# Reading a minibinder's interface with a Lactococcus helix-turn-helix protein

The surface this binder covers lies toward the C-terminal end of its target, a helix-turn-helix domain-containing protein from Lactococcus. It consists mainly of helices and a connecting loop, with hydrophobic side chains set among acidic and basic ones. The binder, an 89-residue minibinder, meets it with its first two helices and the loop between them.

Target sequence: MKKETAQIRLKRIMEERGLRQVDILRMSEPWQKKLDIKISKNTLSQYINGISSPDNYKATLLAKTLGVSEAWILGYNVPRHDNDDSTQPIIESPIIEETVETMKELDEYRQQVVLNTAHEQRDEQEAERKANEPIPLHLDDEAIYGHIDRAAAWQGEELTEEDRDAIMIALKKHLEEKAKEESNKGK

Starting binder: SKEEEGMSPKERKEYRAKMERNRKTAHITAQILLHRFEAAGPNGDISDLELAIALLEANAPDPKKPSPAARKAKADLEKVKRARAEALQ

The predicted pose of the binder on its target:
């Protein structure tokens, strides 16, 4: 059942976000093209002034434009944001929000430095995750050599081929012995 | 050391180089096993810890001075064994 009118819902969003009718029209233009749904200035004015109500097509357009659910913008008693919609409220790290706002104050050169640093941190985090990955039960030599090389890098060591092979042999012997023991426990 | 008694200077040099290489590879092997145990969580295979400790102790430069890694791994092993024994009660 409808709880409010589309007029009330539209006016609430406009007041909350400081939007004029012309701003909503401008924001809707990419969506009009993508959805093949048009809205005129006069039609939007009628919705805002309560003269007419959006049909399902206009409700879809306005919902996408404003980042809310269709049923909510029509006035139904439902959540303002769809669970399946990427327009969920911001439940993000405050650090991420502050980083974005700070970057807006930087020139392009300094923005690039921050982006490069973020890439470095992401790459470091991924390398740590891979170094801590458990060795699979079925041995894959290439994967095991990868673990050896990453562990050596974390220790600051340079390994000869003989060193790599000695480590591989010790690890494979251990893992194969464990695989045999687990297989025999079922008996 | 008793192993070096009777060695020529050349033989002693080769023996010490071999021991240094064995310590390096044993340390890396132990670190891989320690990381594997940690990544496996509460059901990690304690044999990974046990082998890592054995490698670190067998290849310690001074048998009377266990490395910090060996001491930590032994403490972790005892904590895990105690926790698993208590869970069975």
């Amino acid at each position: 059942m409808k709880k409010e009118t589309a007029q009330i819902r539209l006016k609430r969003i406009m007041e909350e976000r400081g939007l004029r009718q012309v701003d909503i029209l401008r924001m809707s233009e990419p969506w009009q093209k993508k959805l093949d749904i048009k809205i005129s200035k006069n039609t939007l004015s009628q919705y805002i002034n309560g003269i007419s109500s959006p049909d399902n097509y206009k409700a879809t357009l306005l919902a996408k434009t404003l980042g809310v659910s269709e049923a909510w913008i029509l006035g139904y008693n439902v959540p303002r944001h769809d669970n399946d919609d990427s327009t969920q409220p911001i439940i993000e790290s405050p650090i991420i929000e502050e980083t974005v706002e700070t970057m807006k104050e930087l020139d392009e050169y300094r923005q690039q430095v921050v982006l490069n640093t973020a890439h470095e941190q992401r790459d470091e985090q991924e390398a740590e995750r891979k170094a801590n990955e458990p060795i699979p039960l079925h041995l894959d030599d290439e994967a095991i050599y990868g673990h050896i090389d990453r562990a050596a890098a974390w220790q600051g060591e340079e390994l000869t081929e003989e060193d790599r092979d000695a480590i591989m042999i010790a690890l494979k012997k251990h893992l194969e012995e464990k695989a045999k023991e687990e297989s025999n426990k079922g008996k | 050391s008793k192993e070096e008694e009777g060695m020529s200077p050349k033989e002693r040099k080769e023996y010490r180089a071999k021991m240094e290489r064995n310590r390096k590879t044993a340390h890396i092997t132990a670190q891989i096993l320690l990381h594997r145990f940690e990544a496996a969580g509460p059901n990690g295979d304690i044999s990974d810890l046990e082998l890592a400790i054995a490698l670190l102790e067998a290849n310690a430069p001074d048998p009377k001075k266990p490395s910090p890694a060996a001491r930590k791994a032994k403490a972790d092993l005892e904590k895990v064994k105690r926790a698993r024994a208590e869970a069975l009660q």

All structures and outcomes here are computed, and none is measured in an experiment. Each variant is compared with the running best, which at first is the starting binder. Swaps always refer to binder positions.

## H27L and R36L

With H27L and R36L, predicted binding is much stronger. The binder's Arg36 hydrogen-bonds to the backbone of target Ile135, whereas Leu36 rests against the target's Leu137 and His147, plausibly burying more nonpolar surface. Position 27 only grazes target Gln155 either way. The binder's unchanged Gln31 also gains contact with target Ala151 and a hydrogen bond to Gln155. This variant becomes the running best, with both swaps carried forward.

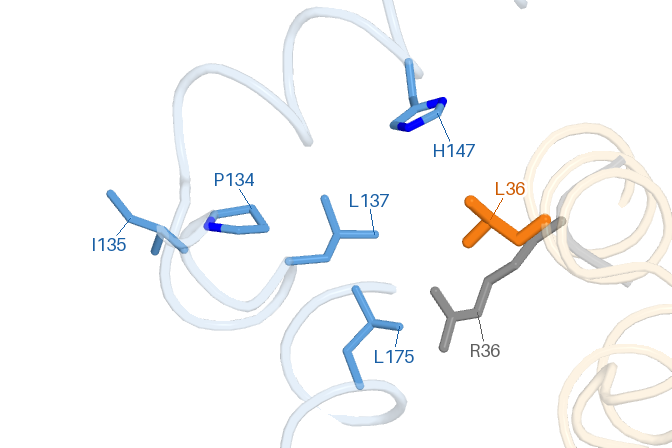
R36L near target Ile135, Leu137 and His147, with the old side chain gray, the new one orange and target residues blue. Only one of the repeated predictions is pictured each time, with dashes for its possible hydrogen bonds; some don't hold up in repeat predictions, and the text doesn't count them.

## K24S, Q31K and D48E

The calculation strongly disfavors K24S, Q31K and D48E together. Binder Lys24 forms a salt bridge with target Asp163, and binder Gln31 hydrogen-bonds to Gln155, but neither replacement keeps a stable contact. The binder docks differently, with its Glu48 pairing with target Arg150 where Asp48 engaged His174 and Lys178. The new salt bridge seems not to repay the lost ones.

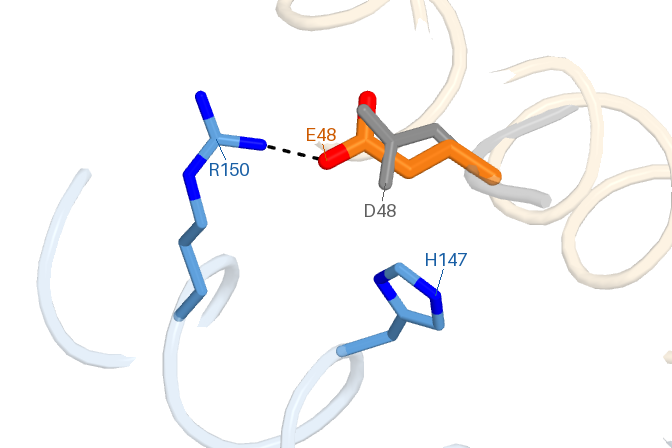
D48E with target His147 and Arg150, the old binder overlaid on the new pose.

## T25V, L27E and L36R

Combining T25V, L27E and L36R makes the modelled interaction much weaker. Binder Val25 keeps threonine's contacts with target Asp163 and Ile167, and Glu27 remains peripheral. The binder's Arg36 returns to the Ile135 backbone, giving up Leu137 and His147, while its residues 31 to 33 each lose a contact. This suggests that leucine suits the site better, though the swap is not isolated.

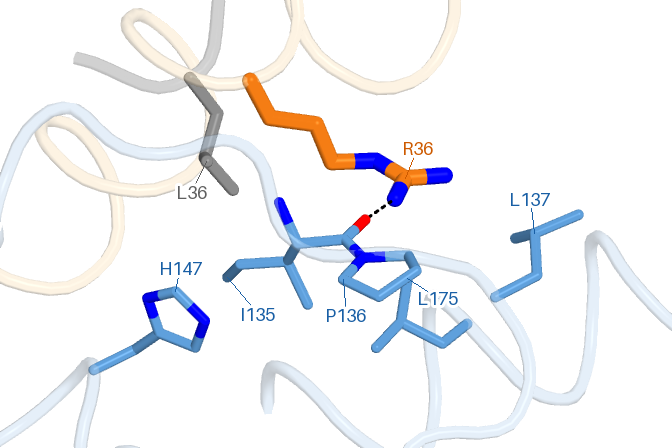
L36R beside target Ile135, Leu137 and His147.

## I28S and L36W

Predicted binding is far weaker with I28S and L36W. Binder Ile28 nestles among the target's Ala152, Glu157, Leu159 and Ile167, a largely nonpolar spot that small, polar serine is poorly suited to fill. In a changed pose, Ser28 hydrogen-bonds to target Gln155, and Trp36 lies against target Arg150, away from leucine's partners.

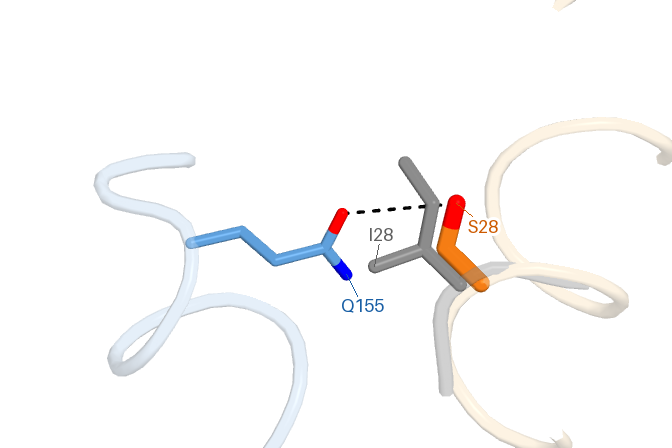
I28S with target Gln155, the old binder overlaid on the new pose.

## I32F and S47F

The pair I32F and S47F is heavily disfavored by the calculation. Binder Ile32 sits among the target's His147, Ile148, Ala151 and Leu171, but Phe32 ends up toward Gln155 and Glu157 as the binder reorients. Position 47 moves from skimming target His174 and Lys178 to touching Ile144 and His147. The original arrangement may have no room for one or both rings.

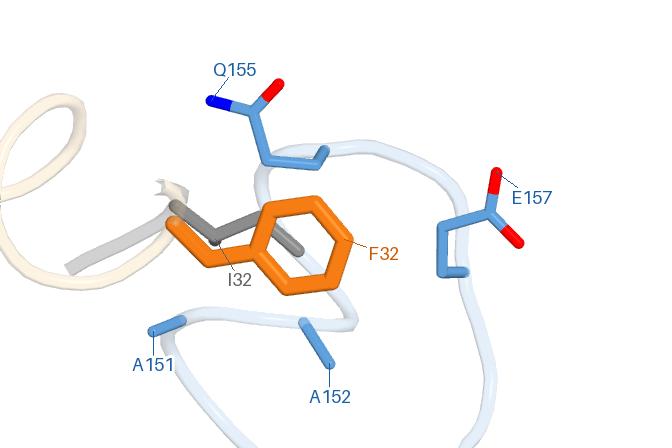
I32F with target Ala151, Ala152, Gln155 and Glu157, the old binder overlaid on the new pose.

## I28F, Q31E and L51N

The modelled interaction weakens sharply with I28F, Q31E and L51N. Binder Phe28 keeps isoleucine's partners and adds target Ala151 and Gln155, while Asn51 adds a hydrogen bond to target His174. However, binder Glu31 loses the hydrogen bond to Gln155, and Lys24 leaves target Glu157. Added contacts need not mean a better fit: the ring may crowd its site, or the new negative charge may sit badly near the acidic loop.

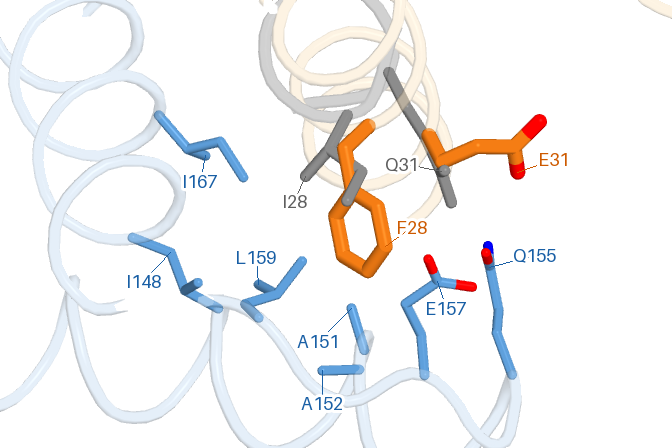
I28F and Q31E near target Ala151, Ala152, Gln155, Leu159 and Ile167.

## Q31R, L36A and S47A

Q31R, L36A and S47A leave predicted binding much weaker. Binder Ala36 only brushes target Ile135, probably being too short to reach leucine's partners. The binder's Arg31 touches Gln155 without a hydrogen bond, and its Ala47 meets Lys178. The pose shifts, and binder Ile28, Leu33 and Asp48 each lose a contact.

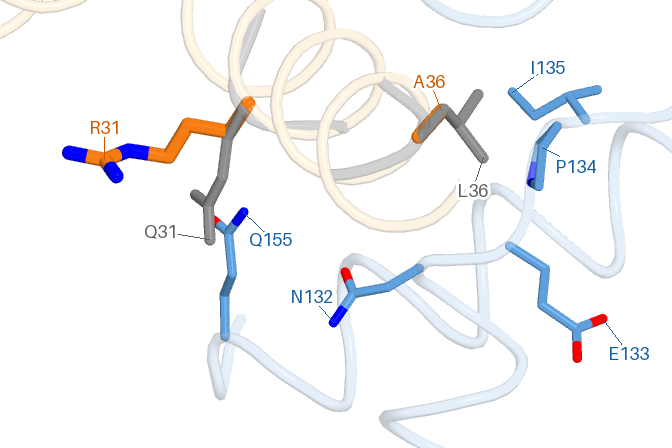
Q31R and L36A near target Pro134, Ile135 and Gln155, the old binder overlaid on the new pose.

## L27V, Q31S and L36M

With L27V, Q31S and L36M, predicted binding is essentially unchanged. Binder Val27 stays peripheral, and Ser31 gives up the hydrogen bond to target Gln155. Met36 trades the target's Leu137 and His147 for faint contact with Leu175 and Lys178. The contacts do not explain why these losses cost so little. The running best stays.

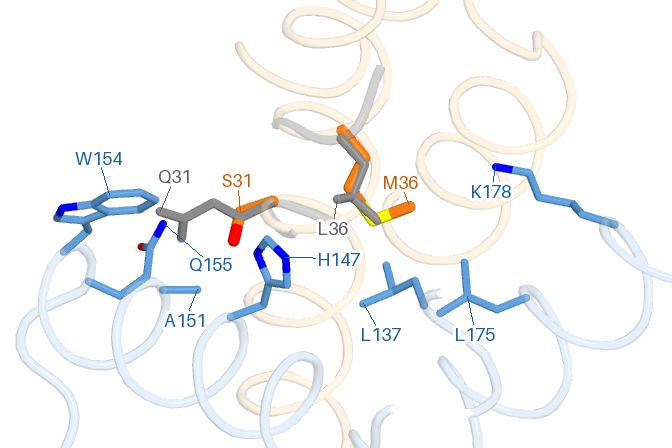
Q31S and L36M among target Leu137, His147, Ala151, Gln155, Leu175 and Lys178.

## K24R and I32L

Although chemically conservative, K24R and I32L are strongly disfavored by the calculation. No reliable binding arrangement emerges, so new contacts cannot be read. Binder Lys24 had paired with target Asp163, and Ile32 had fitted between Ile148, Leu171 and their neighbors. Side-chain shape may matter at either site, even when charge and hydrophobicity are preserved.

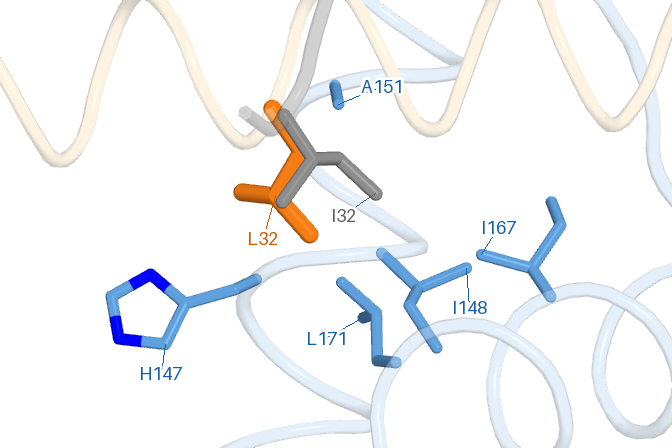
I32L with target His147, Ile148, Ala151, Ile167 and Leu171.

## T25L, I32V and A40G

The modelled interaction gets stronger with T25L, I32V and A40G. Binder Leu25 meets target Asp163 and Ile167, as threonine did, but offers more nonpolar surface. Val32 keeps the target's His147, Ile148 and Leu171 and releases Ala151, which binder Ile28 now reaches. Target Gln155 exchanges its hydrogen bond with binder Gln31 for one with the backbone of Leu27. Position 40 has no lasting contact before or after.

The helix may seat better, though no single swap can be credited. All three are carried forward in the new running best.

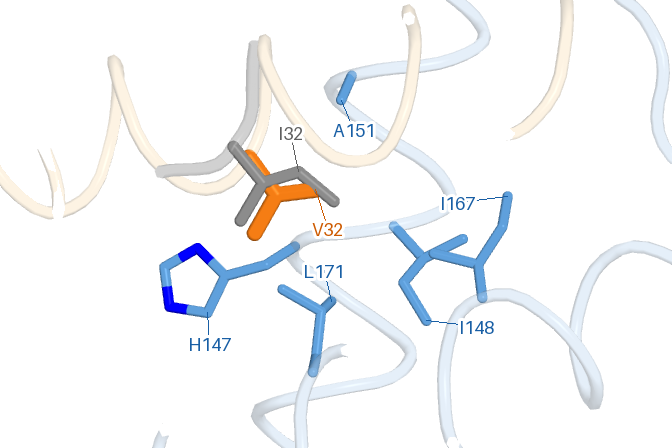
I32V with target His147, Ile148, Ala151, Ile167 and Leu171.

## I28V and Q31Y

The calculation is about indifferent to I28V and Q31Y. Binder Val28 retains target Ala151, Ala152 and Ile167 but no longer reaches Glu157 or Leu159. Tyr31 leans on target Gln155, where glutamine touched Ala151 and Trp154. The binder's Leu27 loses its backbone hydrogen bond while its Lys24 gains one to the backbone of target Glu158, perhaps balancing out. Neither swap is kept.

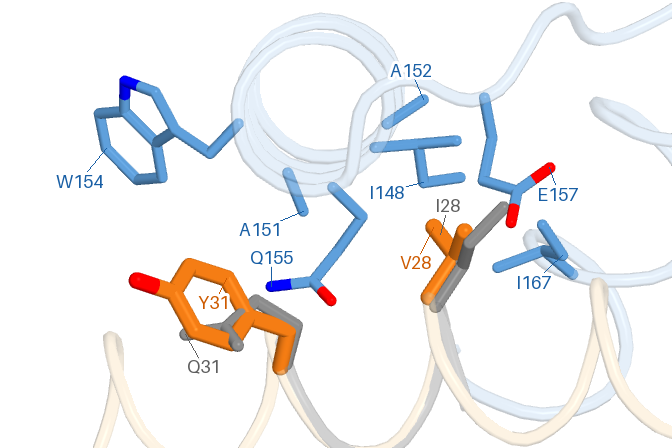
I28V and Q31Y near target Ala151, Ala152, Trp154, Gln155 and Ile167.

## L25F, Q31R and L51V

Predicted binding is weaker after L25F, Q31R and L51V. Binder Phe25 adds target Ala166, Arg31 adds Gln155, and Val51 still touches His174. The one contact lost is between binder Ile28 and target Ala151, so the larger side chains may nudge the helix out of its seat.

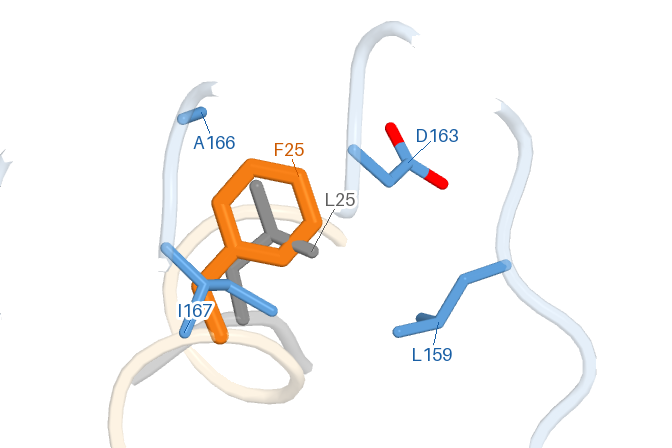
L25F beside target Leu159, Asp163, Ala166 and Ile167.

## T29V, D45E and S47T

T29V, D45E and S47T are disfavored by the calculation. Binder Val29 adds target Ile167 to its contact with Leu171, and Thr47 stays marginal. Glu45 loses aspartate's salt bridge to target Lys178 yet remains near the like-charged Glu182, plausibly keeping the repulsion while losing attraction. Binder Asn43 gains target Leu137, but Ile28 loses Ala151.

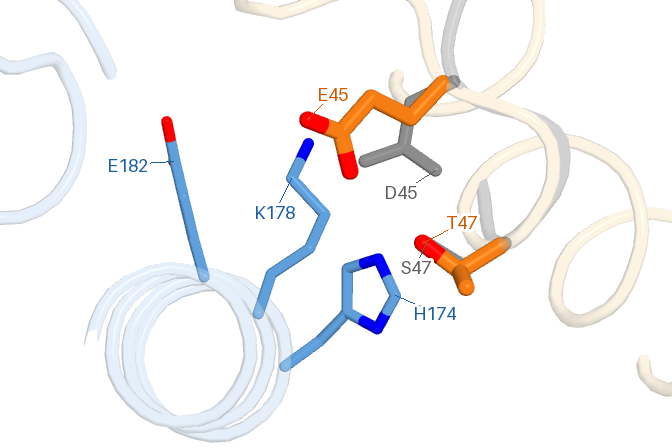
D45E and S47T near target His174, Lys178 and Glu182.

## R21W and S47I

The modelled interaction holds about level with R21W and S47I. Binder Arg21 forms a salt bridge with target Asp163, whereas Trp21 hydrogen-bonds to it and lies against Ala166. Binder Ile47 makes fuller contact with target Lys178 than serine did. These gains may offset the lost charge pair, and the running best is unchanged.

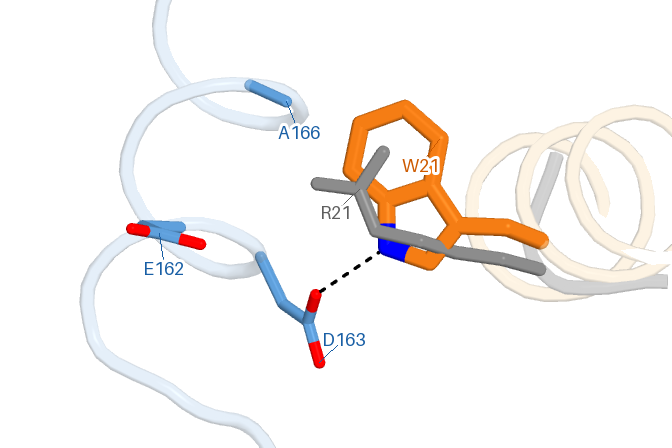
R21W with target Glu162, Asp163 and Ala166.

## L25A, I28W and L36I

The calculation strongly disfavors L25A, I28W and L36I, and cannot place the binder reliably. All three replace hydrophobic contact residues. Alanine offers target Ile167 less surface, tryptophan may be too large for the spot by Ala151 and Ala152, and isoleucine alters the shape facing Leu137. These remain conjectures.

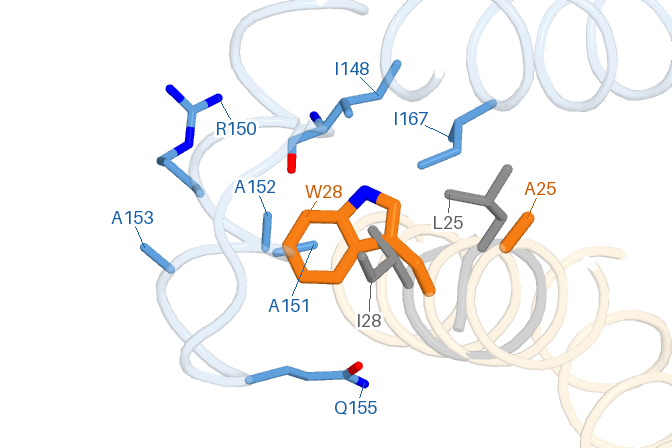
I28W and L25A near target Ala151, Ala152, Gln155 and Ile167, the variant overlaid on the earlier design's pose.

## R21Y, L33I and L36M

Predicted binding falls steeply with R21Y, L33I and L36M. Again the binder has no dependable placement. Tyrosine cannot form the salt bridge with target Asp163, and isoleucine may fit target Leu171 less well than binder Leu33 does. Methionine at 36 was tolerated earlier, in a different background, so suspicion leans toward the other swaps or the combination.

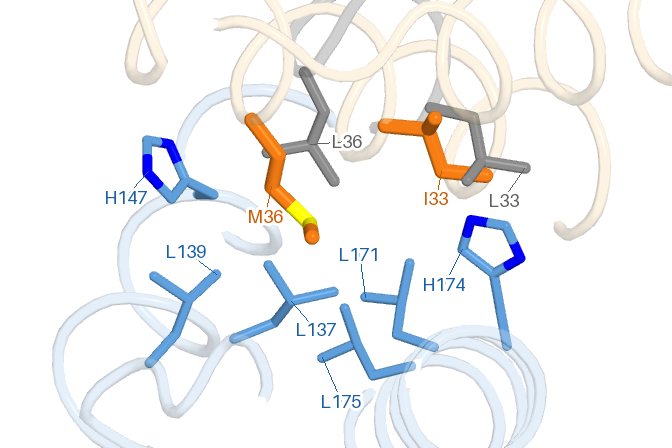
L36M and L33I near target Leu137, His147, Leu171 and Leu175.

## K24F, L25F and Q31E

With K24F, L25F and Q31E, the modelled interaction gets far weaker. Binder Phe24 touches target Glu157 and Leu159 but cannot pair with Asp163. Of their former partners, binder Phe25 keeps only Ile167 and Glu31 only Ala151. Binder Ile28 slips off Glu157 and Leu159 toward Gln155, and Leu27 loses its backbone hydrogen bond. Removing a positive charge and adding a negative one probably suits this acidic region poorly.

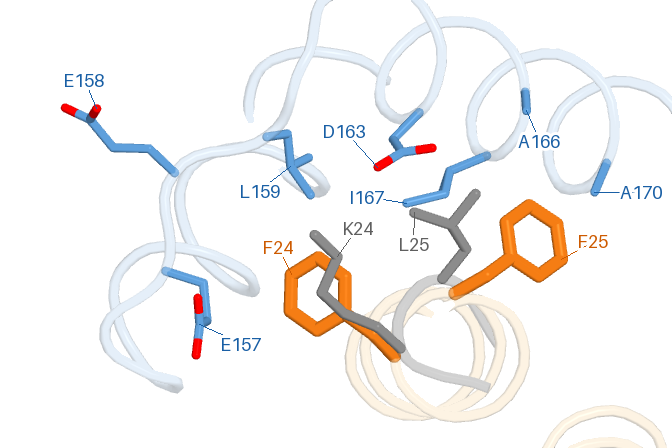
L25F and K24F near target Glu157, Leu159, Asp163 and Ile167.

## R21F and L36I

R21F and L36I make predicted binding much weaker. Binder Phe21 touches target Asp163 with neither arginine's charge nor tryptophan's hydrogen bond, which may leave the carboxylate poorly compensated. Binder Ile36 keeps target Leu137 and His147, so any cost of its different branching is not evident from the contacts.

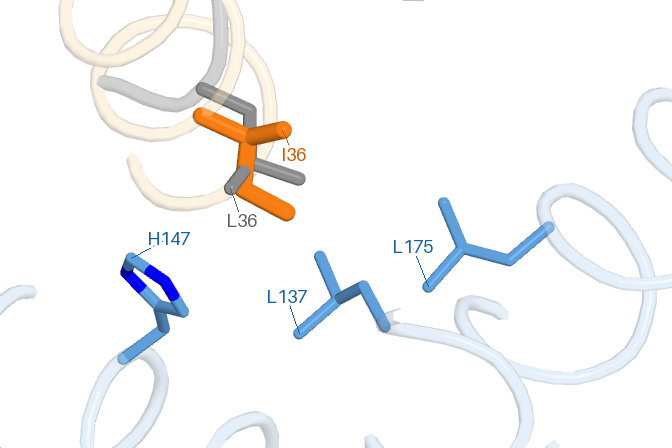
L36I with target Leu137, His147 and Leu175.

## The resulting design

The best design overall carries T25L, H27L, I32V, R36L and A40G. Its interface is modelled with confidence, and its predicted binding is much stronger than the starting binder's.

Final binder: SKEEEGMSPKERKEYRAKMERNRKLALITAQVLLHLFEAGGPNGDISDLELAIALLEANAPDPKKPSPAARKAKADLEKVKRARAEALQ

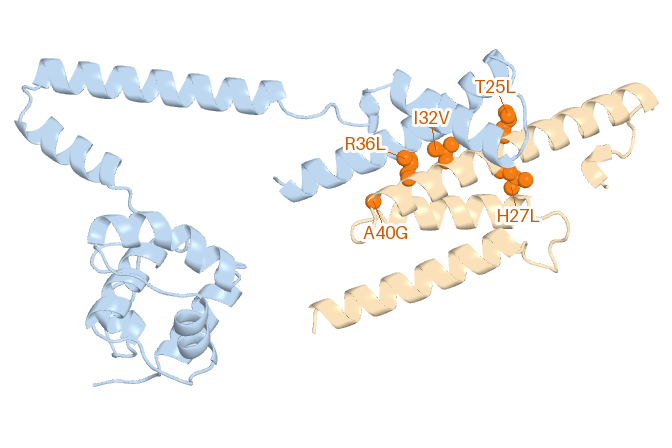
The whole final complex, with the target pale blue, the binder pale orange and side chains that differ from the start as orange spheres.

## What this target wants from a binder

The predictions favor a stripe of medium-sized aliphatic side chains along the binder's first helix: Leu25 against target Ile167, Ile28 between Ala152 and Leu159, Val32 by Ile148 and Leu171, Leu33 on Leu171, and Leu36 against Leu137 and His147. Valine at 28 and methionine at 36 each appear in a variant that holds level.

Around this stripe, the predictions favor complementary charges. Binder Arg21 and Lys24 pair with target Asp163, although tryptophan at 21 can be tolerated. Binder Asp45 and Asp48 pair with target Lys178, while Asp48 and Leu51 engage His174. Position 31 accepts uncharged polar side chains of varied size.

The features to avoid, judging from disfavored variants, are aromatic rings at 25, 28, 32 or 36, very small side chains at 25, 28 or 36, arginine at 36, a charge at 31, replacement of Lys24, and glutamate in place of aspartate at 45 or 48. Because every variant combines swaps, these are patterns in the predictions, and no single swap's effect is established.